# Substitutions in an antibody Fv against UPF0342 protein BT9727_0768

The target is UPF0342 protein BT9727_0768 from Bacillus thuringiensis subsp. konkukian.

Target sequence (residues unprefixed): MTKNIHDVAYELQKAIAENDDFKTLKESYAAVQADAASKNLFDEFRTMQLSLQQKMMQGQEITEEDNQQAQEVVVRIQQDAKITKLMETEQRLNVVIGDVNKIIMKPLEELYSAQQQA

Starting Fv (heavy chain H: and light chain L:, each numbered sequentially): VH: EVQLVQSGAEVKKPGESLKISCKGSGYYSFYGTIGWVRQMPGKGLEWMGDIVLRFGLATYSEKFKVQVTISADKSISTAYLQWSSLKASDTAMYYCARVFDMGFGGTFYFIQYWGQGTLVTVSS VL: DIVMTQTPLSLSVTPGQPASISCRSSQSLLDSNGSSDLHWYLQKPGQSPQLLIYKVSNRFSGVPDRFSGSGSGTDFTLKISRVEAEDVGVYYCSQVEYYDFTFGQGTKVEIK

This is the structural model for those sequences.
Amino acid sequence: MTKNIHDVAYELQKAIAENDDFKTLKESYAAVQADAASKNLFDEFRTMQLSLQQKMMQGQEITEEDNQQAQEVVVRIQQDAKITKLMETEQRLNVVIGDVNKIIMKPLEELYSAQQQA
Amino acid sequence: EVQLVQSGAEVKKPGESLKISCKGSGYYSFYGTIGWVRQMPGKGLEWMGDIVLRFGLATYSEKFKVQVTISADKSISTAYLQWSSLKASDTAMYYCARVFDMGFGGTFYFIQYWGQGTLVTVSS
Amino acid sequence: DIVMTQTPLSLSVTPGQPASISCRSSQSLLDSNGSSDLHWYLQKPGQSPQLLIYKVSNRFSGVPDRFSGSGSGTDFTLKISRVEAEDVGVYYCSQVEYYDFTFGQGTKVEIK
């Protein structure tokens, strides 16, 4: 019996939603949003992050001043326990998602690698 | 000015343990991620894995995840690469690398700066 | 893992002439934003690698404008408009997928 690829993908979605790091991520987000000081600091970080991303996409140089300003925000971020928990949890989840993506792409990787070796 | 300073060259025998270091200074990205790259004699570059200094969270390429341990001491901005039992095939140049990362939700990940390299020679 | 394939593997260039290095990935590197995590490094003789180009076409600080990158999907190119003696070394392309880097085999550039 051939499995429906979309049904299997939905089961994967459910497994991700039930993952402990995902649950912790949601809780950590809520904790940051519930604390005004943490929320304001996190918003400052996100604004800076988006500004730097835009500069890089436009081909603009990330200056030493940009780097210093980013480091000043990062120092304050690492002193906030709620934000630190959030950022660490997001990183752990990214590793999980990366592993899943490698599994999904394996059949194509093997096909394409055989082509290039031939 | 960002600098990555690695520990000095090592001459070891098979079966011995080894821990080499990479100390960062100057500007850092949000997570302070340090990667390790192997270059075997006369060969190209191979990614081994990295560590997020701020969290001590290590990630390994599949080829290396049982061969080495990546660790850090964030209080001195230092990452380590270590073997419990060296083999002759571990003879190589080992570079540490400062990875540019954008932090939470960012997708910009590339090697921004490289250390000077640590030559490890393992021979009987 | 994604395989990165460079051509040529060796290139001899007369000073002042252009050079072009191709890098092909075993899978599309195109993300939903139309961008790709494809980067170029140069390892000069006896030295550590150094970043030249990040995200396909962005020159890193201090990299001369004779270096340019282009490409999309699976095909990427590094061009040197006028090769100088200081440009000799091995050029590597790389990709990043979820914190895992893969390098091409390298292209050795020599002056003829």

All structures and outcomes here are computed predictions, not measurements, and real binding may differ.

## L:Y98->F

L:Y98 rests against I97, G98 and N101 on a target helix. In this model, removing its hydroxyl appears to leave the binder no better or worse at binding. Phenylalanine keeps the same partners, suggesting that the ring does the work. The starting design stays.

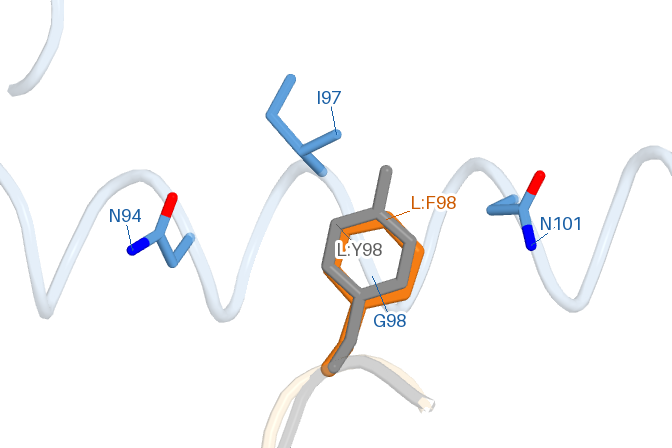
L:Y98->F near I97, G98 and N101, with the old side chain gray, the new one orange and target residues blue. Only one of the repeated predictions is pictured each time, with dashes for its possible hydrogen bonds; the text goes by what most predictions agree on, which may be fewer bonds.

## H:Y28->T/H:S29->Y

In CDR-H1, H:Y28 only grazes Q71, and H:S29 has no lasting contact. The model suggests that this pair raises affinity, so it is carried forward. H:T28 makes a backbone hydrogen bond to Q71, while H:Y29 meets L52 and A70 and hydrogen-bonds to N67. A ring may reach the target better from position 29, though neither substitution is tested alone.

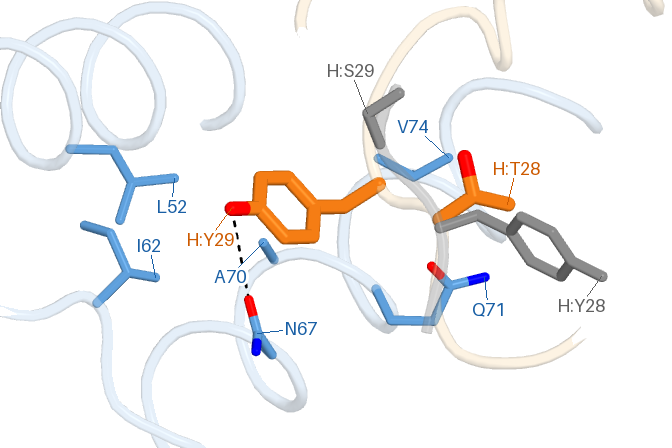
H:Y28->T/H:S29->Y with target residues L52, N67, A70 and Q71.

## H:F30->V/H:F108->L

H:F30 currently has no steady partner, while H:F108 in CDR-H3 covers Q53, M56 and M57. Scoring this mutant predicts poorer binding than the best design so far, and it is dropped. The pose shifts, H:L108 meets L52 and M56, and H:V30 finds no hold. Neighboring H:Y29 loses N67 and A70, so a disturbed CDR-H1 may contribute.

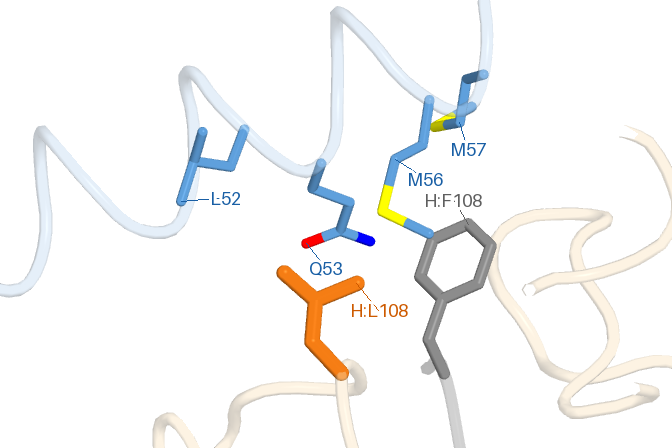
H:F108->L with target residues L52, Q53, M56 and M57.

## H:F108->P

Here proline alone replaces the ring lying on Q53, M56 and M57. Modelled binding appears about the same, and phenylalanine stays. Proline makes no steady contact, but H:F30 picks up V74 and Q78, which may offset the loss.

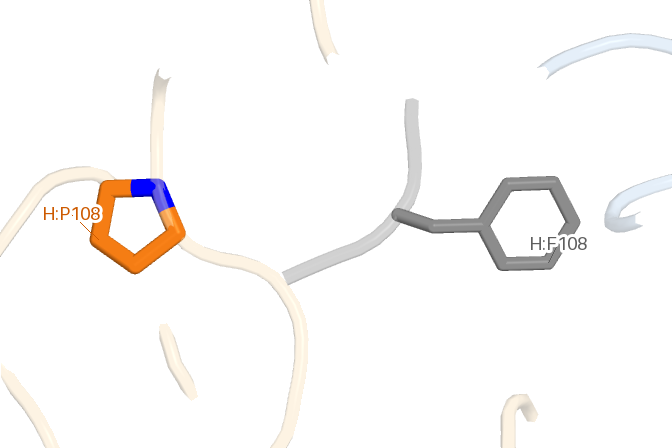
H:F108->P, with the old binder overlaid on the new pose and no target residue close enough to draw.

## H:Y31->L/H:M102->L/L:Y99->H

H:Y31 touches M87 and Q91 and hydrogen-bonds to E90. H:M102 holds Q49 through packing and a backbone hydrogen bond, and L:Y99 packs and bonds with N94. The model suggests lower affinity, and the mutant is discarded. H:L102 keeps Q49 and adds Q53, but H:L31 merely brushes M87, as L:H99 does Q91. Losing the tyrosine contacts is a plausible cause.

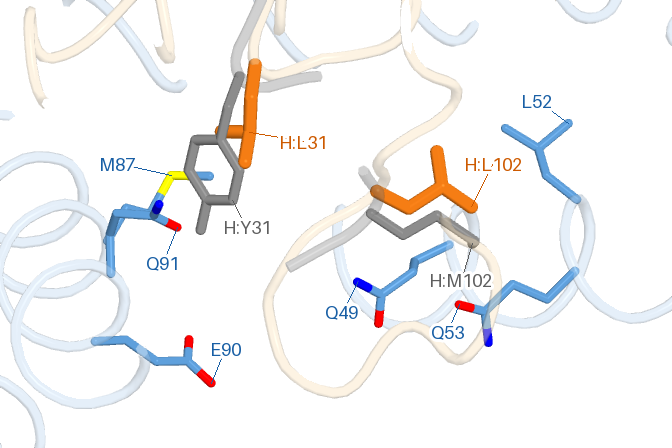
H:Y31->L/H:M102->L with target residues Q49, Q53, M87, E90 and Q91.

## H:M102->L/H:F108->L/L:N58->I

H:M102 sits on Q49, H:F108 covers Q53, M56 and M57, and L:N58 in CDR-L2 skims M56, M57 and G59. Scoring predicts better binding, and all three substitutions are kept.

H:L102 adds L52 and Q53, H:L108 retains the ring's partners, and L:I58 settles against M57. Aliphatic side chains plausibly suit this methionine-rich patch. Both leucines appeared in earlier losing mutants, so a poor combination need not condemn each member.

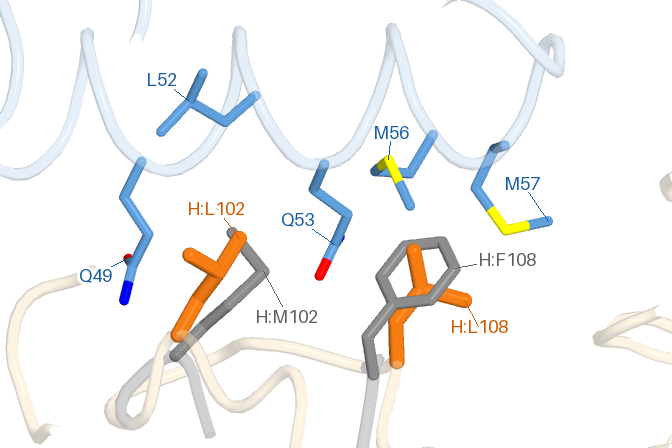
H:M102->L/H:F108->L with target residues Q49, L52, Q53, M56 and M57.

## H:G106->S/L:N33->D

H:G106 scarcely reaches Q53, and L:N33 in CDR-L1 has no stable contact. In this model, the pair appears to improve binding, and both carry forward. The serine hydrogen-bonds to Q53 as H:T107 gives up its own bond there, while L:D33 remains without a partner. With one bond traded for another, the contacts do not clearly explain the gain.

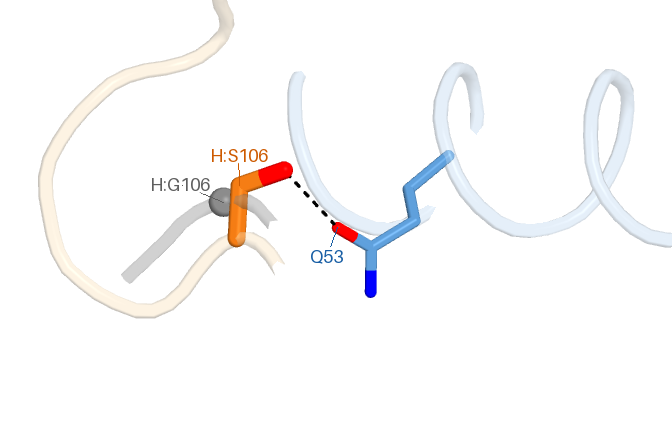
H:G106->S with target residue Q53.

## H:F30->V/H:Y31->L

H:F30 now nestles among F45, V74, I77, Q78 and M87, and H:Y31 lies on M87 and Q91. The model suggests that affinity falls, so both rings stay. Of those partners, valine keeps only F45 and leucine only Q91. The smaller side chains probably cannot span this largely hydrophobic surface between helices.

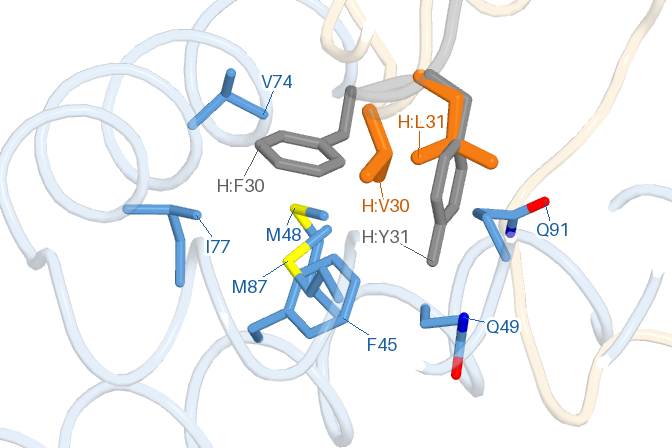
H:F30->V/H:Y31->L with target residues F45, V74, I77, M87 and Q91.

## H:F55->E/L:Y98->D

H:F55 in CDR-H2 lies across M87, E88 and Q91, and L:Y98 across G98, N101 and K102. Scoring predicts far poorer binding, and the mutant is rejected. Both acids make only glancing contact. Short, charged groups probably cannot replace the broad ring faces, and H:E55 may also be repelled by E88.

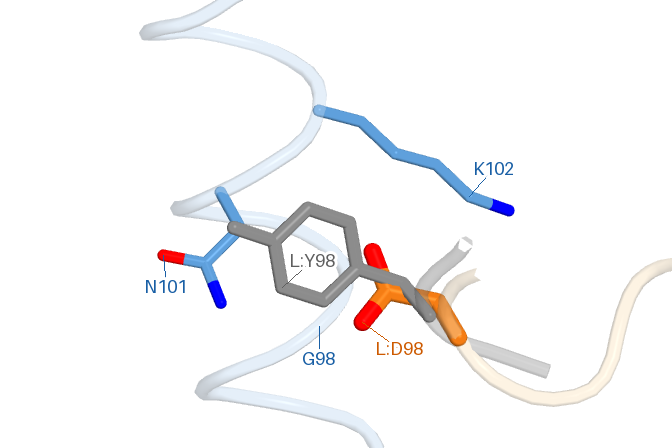
L:Y98->D with target residues G98, N101 and K102.

## H:F100->I

H:F100 in CDR-H3 leans on M56. In this model, isoleucine appears to make the binder better at binding, and it joins the best design so far. It still touches M56, while L:S26 gains a hydrogen bond to S113 and L:E97 no longer sits near the like-charged E109. The smaller side chain may let the whole Fv settle more comfortably.

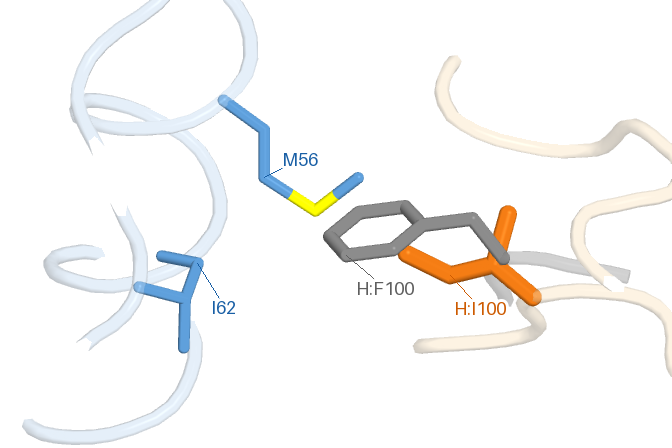
H:F100->I with target residues M56 and I62.

## H:D101->K

H:D101 makes only faint contact with Q91. The model suggests that reversing its charge lowers affinity, so aspartate stays. Lysine is just as marginal at Q91, but H:F30 loses V74, I77 and Q78. The cost may be indirect, arising from how the loops sit together.

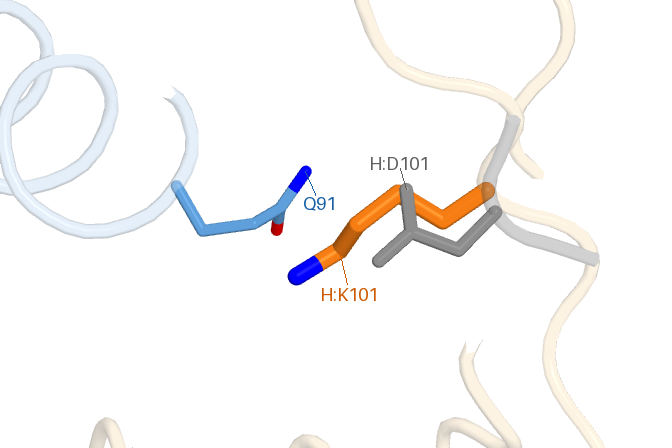
H:D101->K with target residue Q91.

## H:T28->Q/L:D33->M

At this stage H:T28 has no steady partner, and L:D33 just brushes M57. Scoring predicts poorer binding, and neither substitution is kept. Neither new side chain engages the target, so local contacts explain little. Farther off, H:F30 loses F45 and H:F104 loses F42 and R46, which may account for the drop.

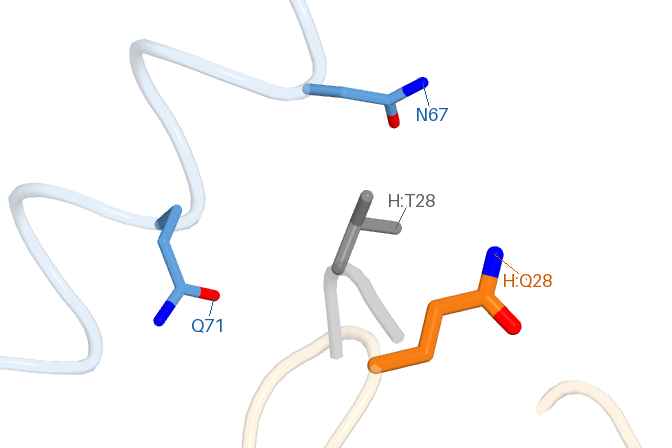
H:T28->Q with target residues N67 and Q71.

## H:I100->W/H:L102->S

H:I100 touches M56, while H:L102 rests on Q53 and bonds to Q49 through its backbone. In this model, the mutant appears worse at binding and is set aside. Tryptophan reaches L52, M56 and I62, and serine keeps the backbone bond and adds a hydrogen bond to Q53. However, H:R54 loses its bond to Q78 and H:F104 leaves F42 and R46, so local gains may come at the expense of overall fit.

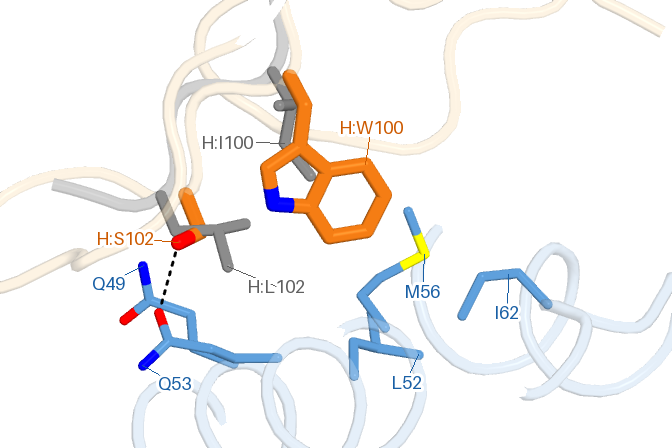
H:I100->W/H:L102->S with target residues Q49, L52, Q53, M56 and I62.

## H:Y31->L/L:D100->P

H:Y31 lies on M87 and Q91, and L:D100 in CDR-L3 forms a salt bridge with K102. The model suggests much lower affinity, and the pair is dropped. The binder shifts, leucine lands on V74, and proline hardly reaches K102. Losing a ring and a charge pair together probably loosens the pose, though their shares cannot be separated.

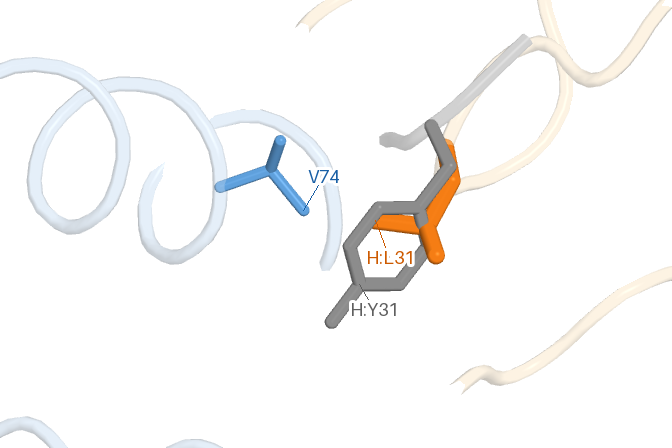
H:Y31->L with target residue V74, the old binder overlaid on the new pose.

## L:Y99->G

L:Y99 rests against N94. Scoring its replacement with glycine predicts essentially unchanged binding, so tyrosine stays. Glycine has no steady contact, but H:L57 gains V95 and H:E62 forms a salt bridge with K106. Either this ring contributes little or those gains compensate.

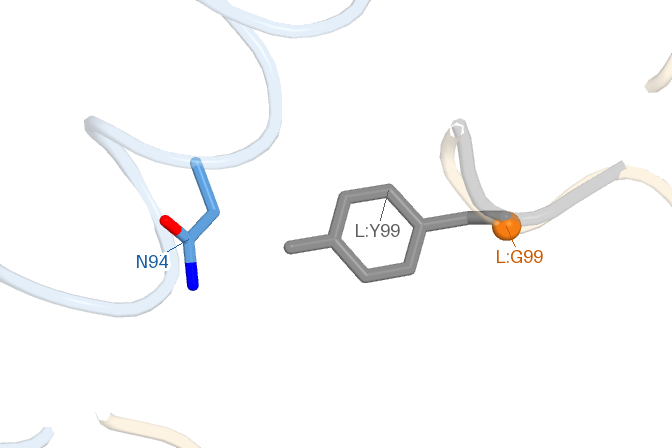
L:Y99->G with target residue N94.

## H:F30->V/H:Y31->L with H:I100 in place

This pair returns on the design carrying H:I100. H:F30 again contacts F45, V74, I77, Q78 and M87, and H:Y31 contacts M87 and Q91. In this model, binding appears far worse, and the mutant is discarded. The pose moves, leaving valine on M48 and leucine at the edge of V74. This supports the idea that the rings help seat the heavy chain.

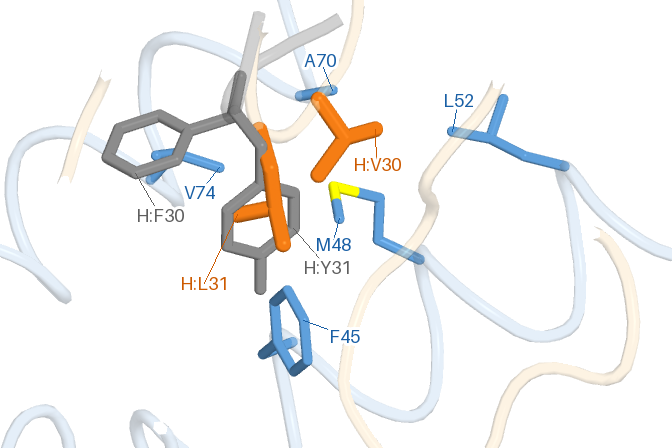
H:F30->V/H:Y31->L with target residues F45, M48 and V74, the old binder overlaid on the new pose.

## H:V52->N/H:R54->T

In CDR-H2, H:V52 grazes Q91 and H:R54 hydrogen-bonds to Q78. The model suggests weaker affinity, so both original residues stay. Asparagine bonds to Q91, and threonine meets Q78 through packing and a backbone bond. Yet the pose shifts and H:F30 loses I77 and Q78, which may outweigh the new polar contacts.

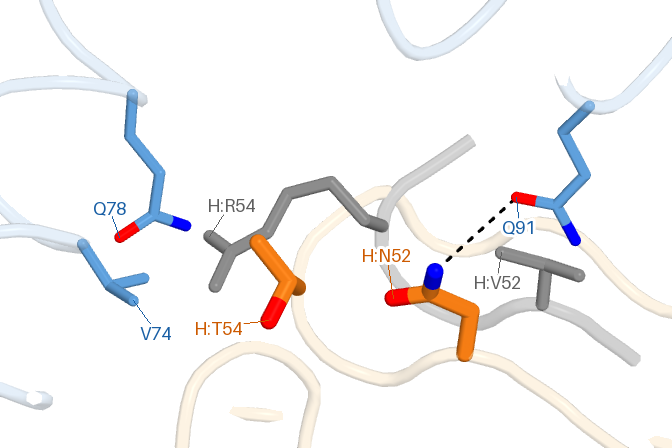
H:V52->N/H:R54->T with target residues V74, Q78 and Q91.

## H:F30->D

This substitution changes only the ring lying among F45, V74, I77, Q78 and M87. Scoring predicts poorer binding, and phenylalanine is retained. Aspartate holds none of those partners, probably because it is too short and its charge is costly to bury among nonpolar groups.

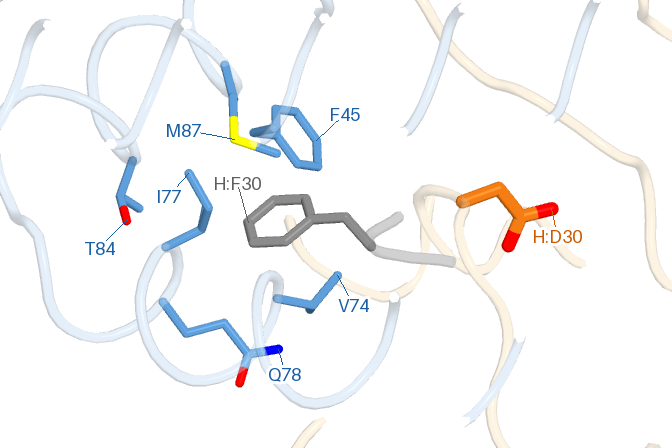
H:F30->D with target residues F45, V74, I77, Q78 and M87.

## The resulting design

The best design overall carries H:Y28->T/H:S29->Y/H:F100->I/H:M102->L/H:G106->S/H:F108->L/L:N33->D/L:N58->I. It is predicted to bind far better than the starting Fv, with a confidently modelled interface.

Final sequence: VH: EVQLVQSGAEVKKPGESLKISCKGSGYTYFYGTIGWVRQMPGKGLEWMGDIVLRFGLATYSEKFKVQVTISADKSISTAYLQWSSLKASDTAMYYCARVIDLGFGSTLYFIQYWGQGTLVTVSS VL: DIVMTQTPLSLSVTPGQPASISCRSSQSLLDSDGSSDLHWYLQKPGQSPQLLIYKVSIRFSGVPDRFSGSGSGTDFTLKISRVEAEDVGVYYCSQVEYYDFTFGQGTKVEIK

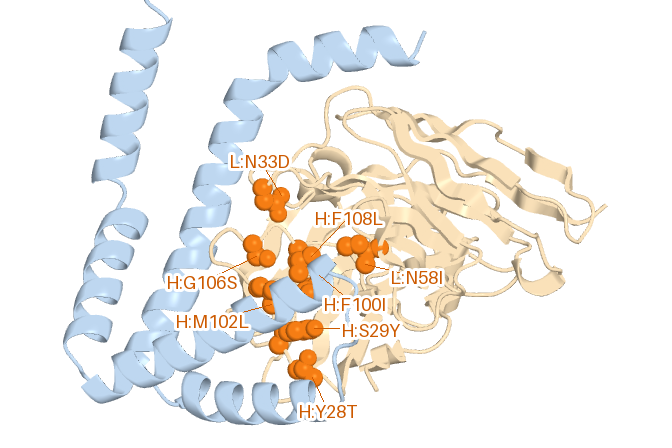
The whole final complex, with the target pale blue, the binder pale orange and side chains that differ from the start as orange spheres.

## What this target wants from a binder

The predictions favor aromatic rings against the target's helices: H:F30 among F45, V74, I77 and M87, with H:Y31 and H:F55 around M87 and Q91. H:F104 also lies against F42, R46, L86 and M87, though it is never varied. On the light chain, position 98 accepts tyrosine or phenylalanine over G98 and N101, and acidic L:D100 pairs with K102. Much of this evidence comes from combined substitutions.

Around Q53, M56 and M57, the favored designs use medium-sized aliphatic side chains at H:I100, H:L102, H:L108 and L:I58, with only the gain from H:I100 isolated. They also keep H:Y29 on L52, and hydrogen bonds from H:S106 to Q53 and H:R54 to Q78. The rings at H:108 and L:99 appear dispensable.

The predictions argue against shrinking H:F30 and H:Y31 together, replacing well-packed rings with acids, or reversing the charge of H:D101. They also favor judging the whole interface, since a new local contact can come with lost packing elsewhere.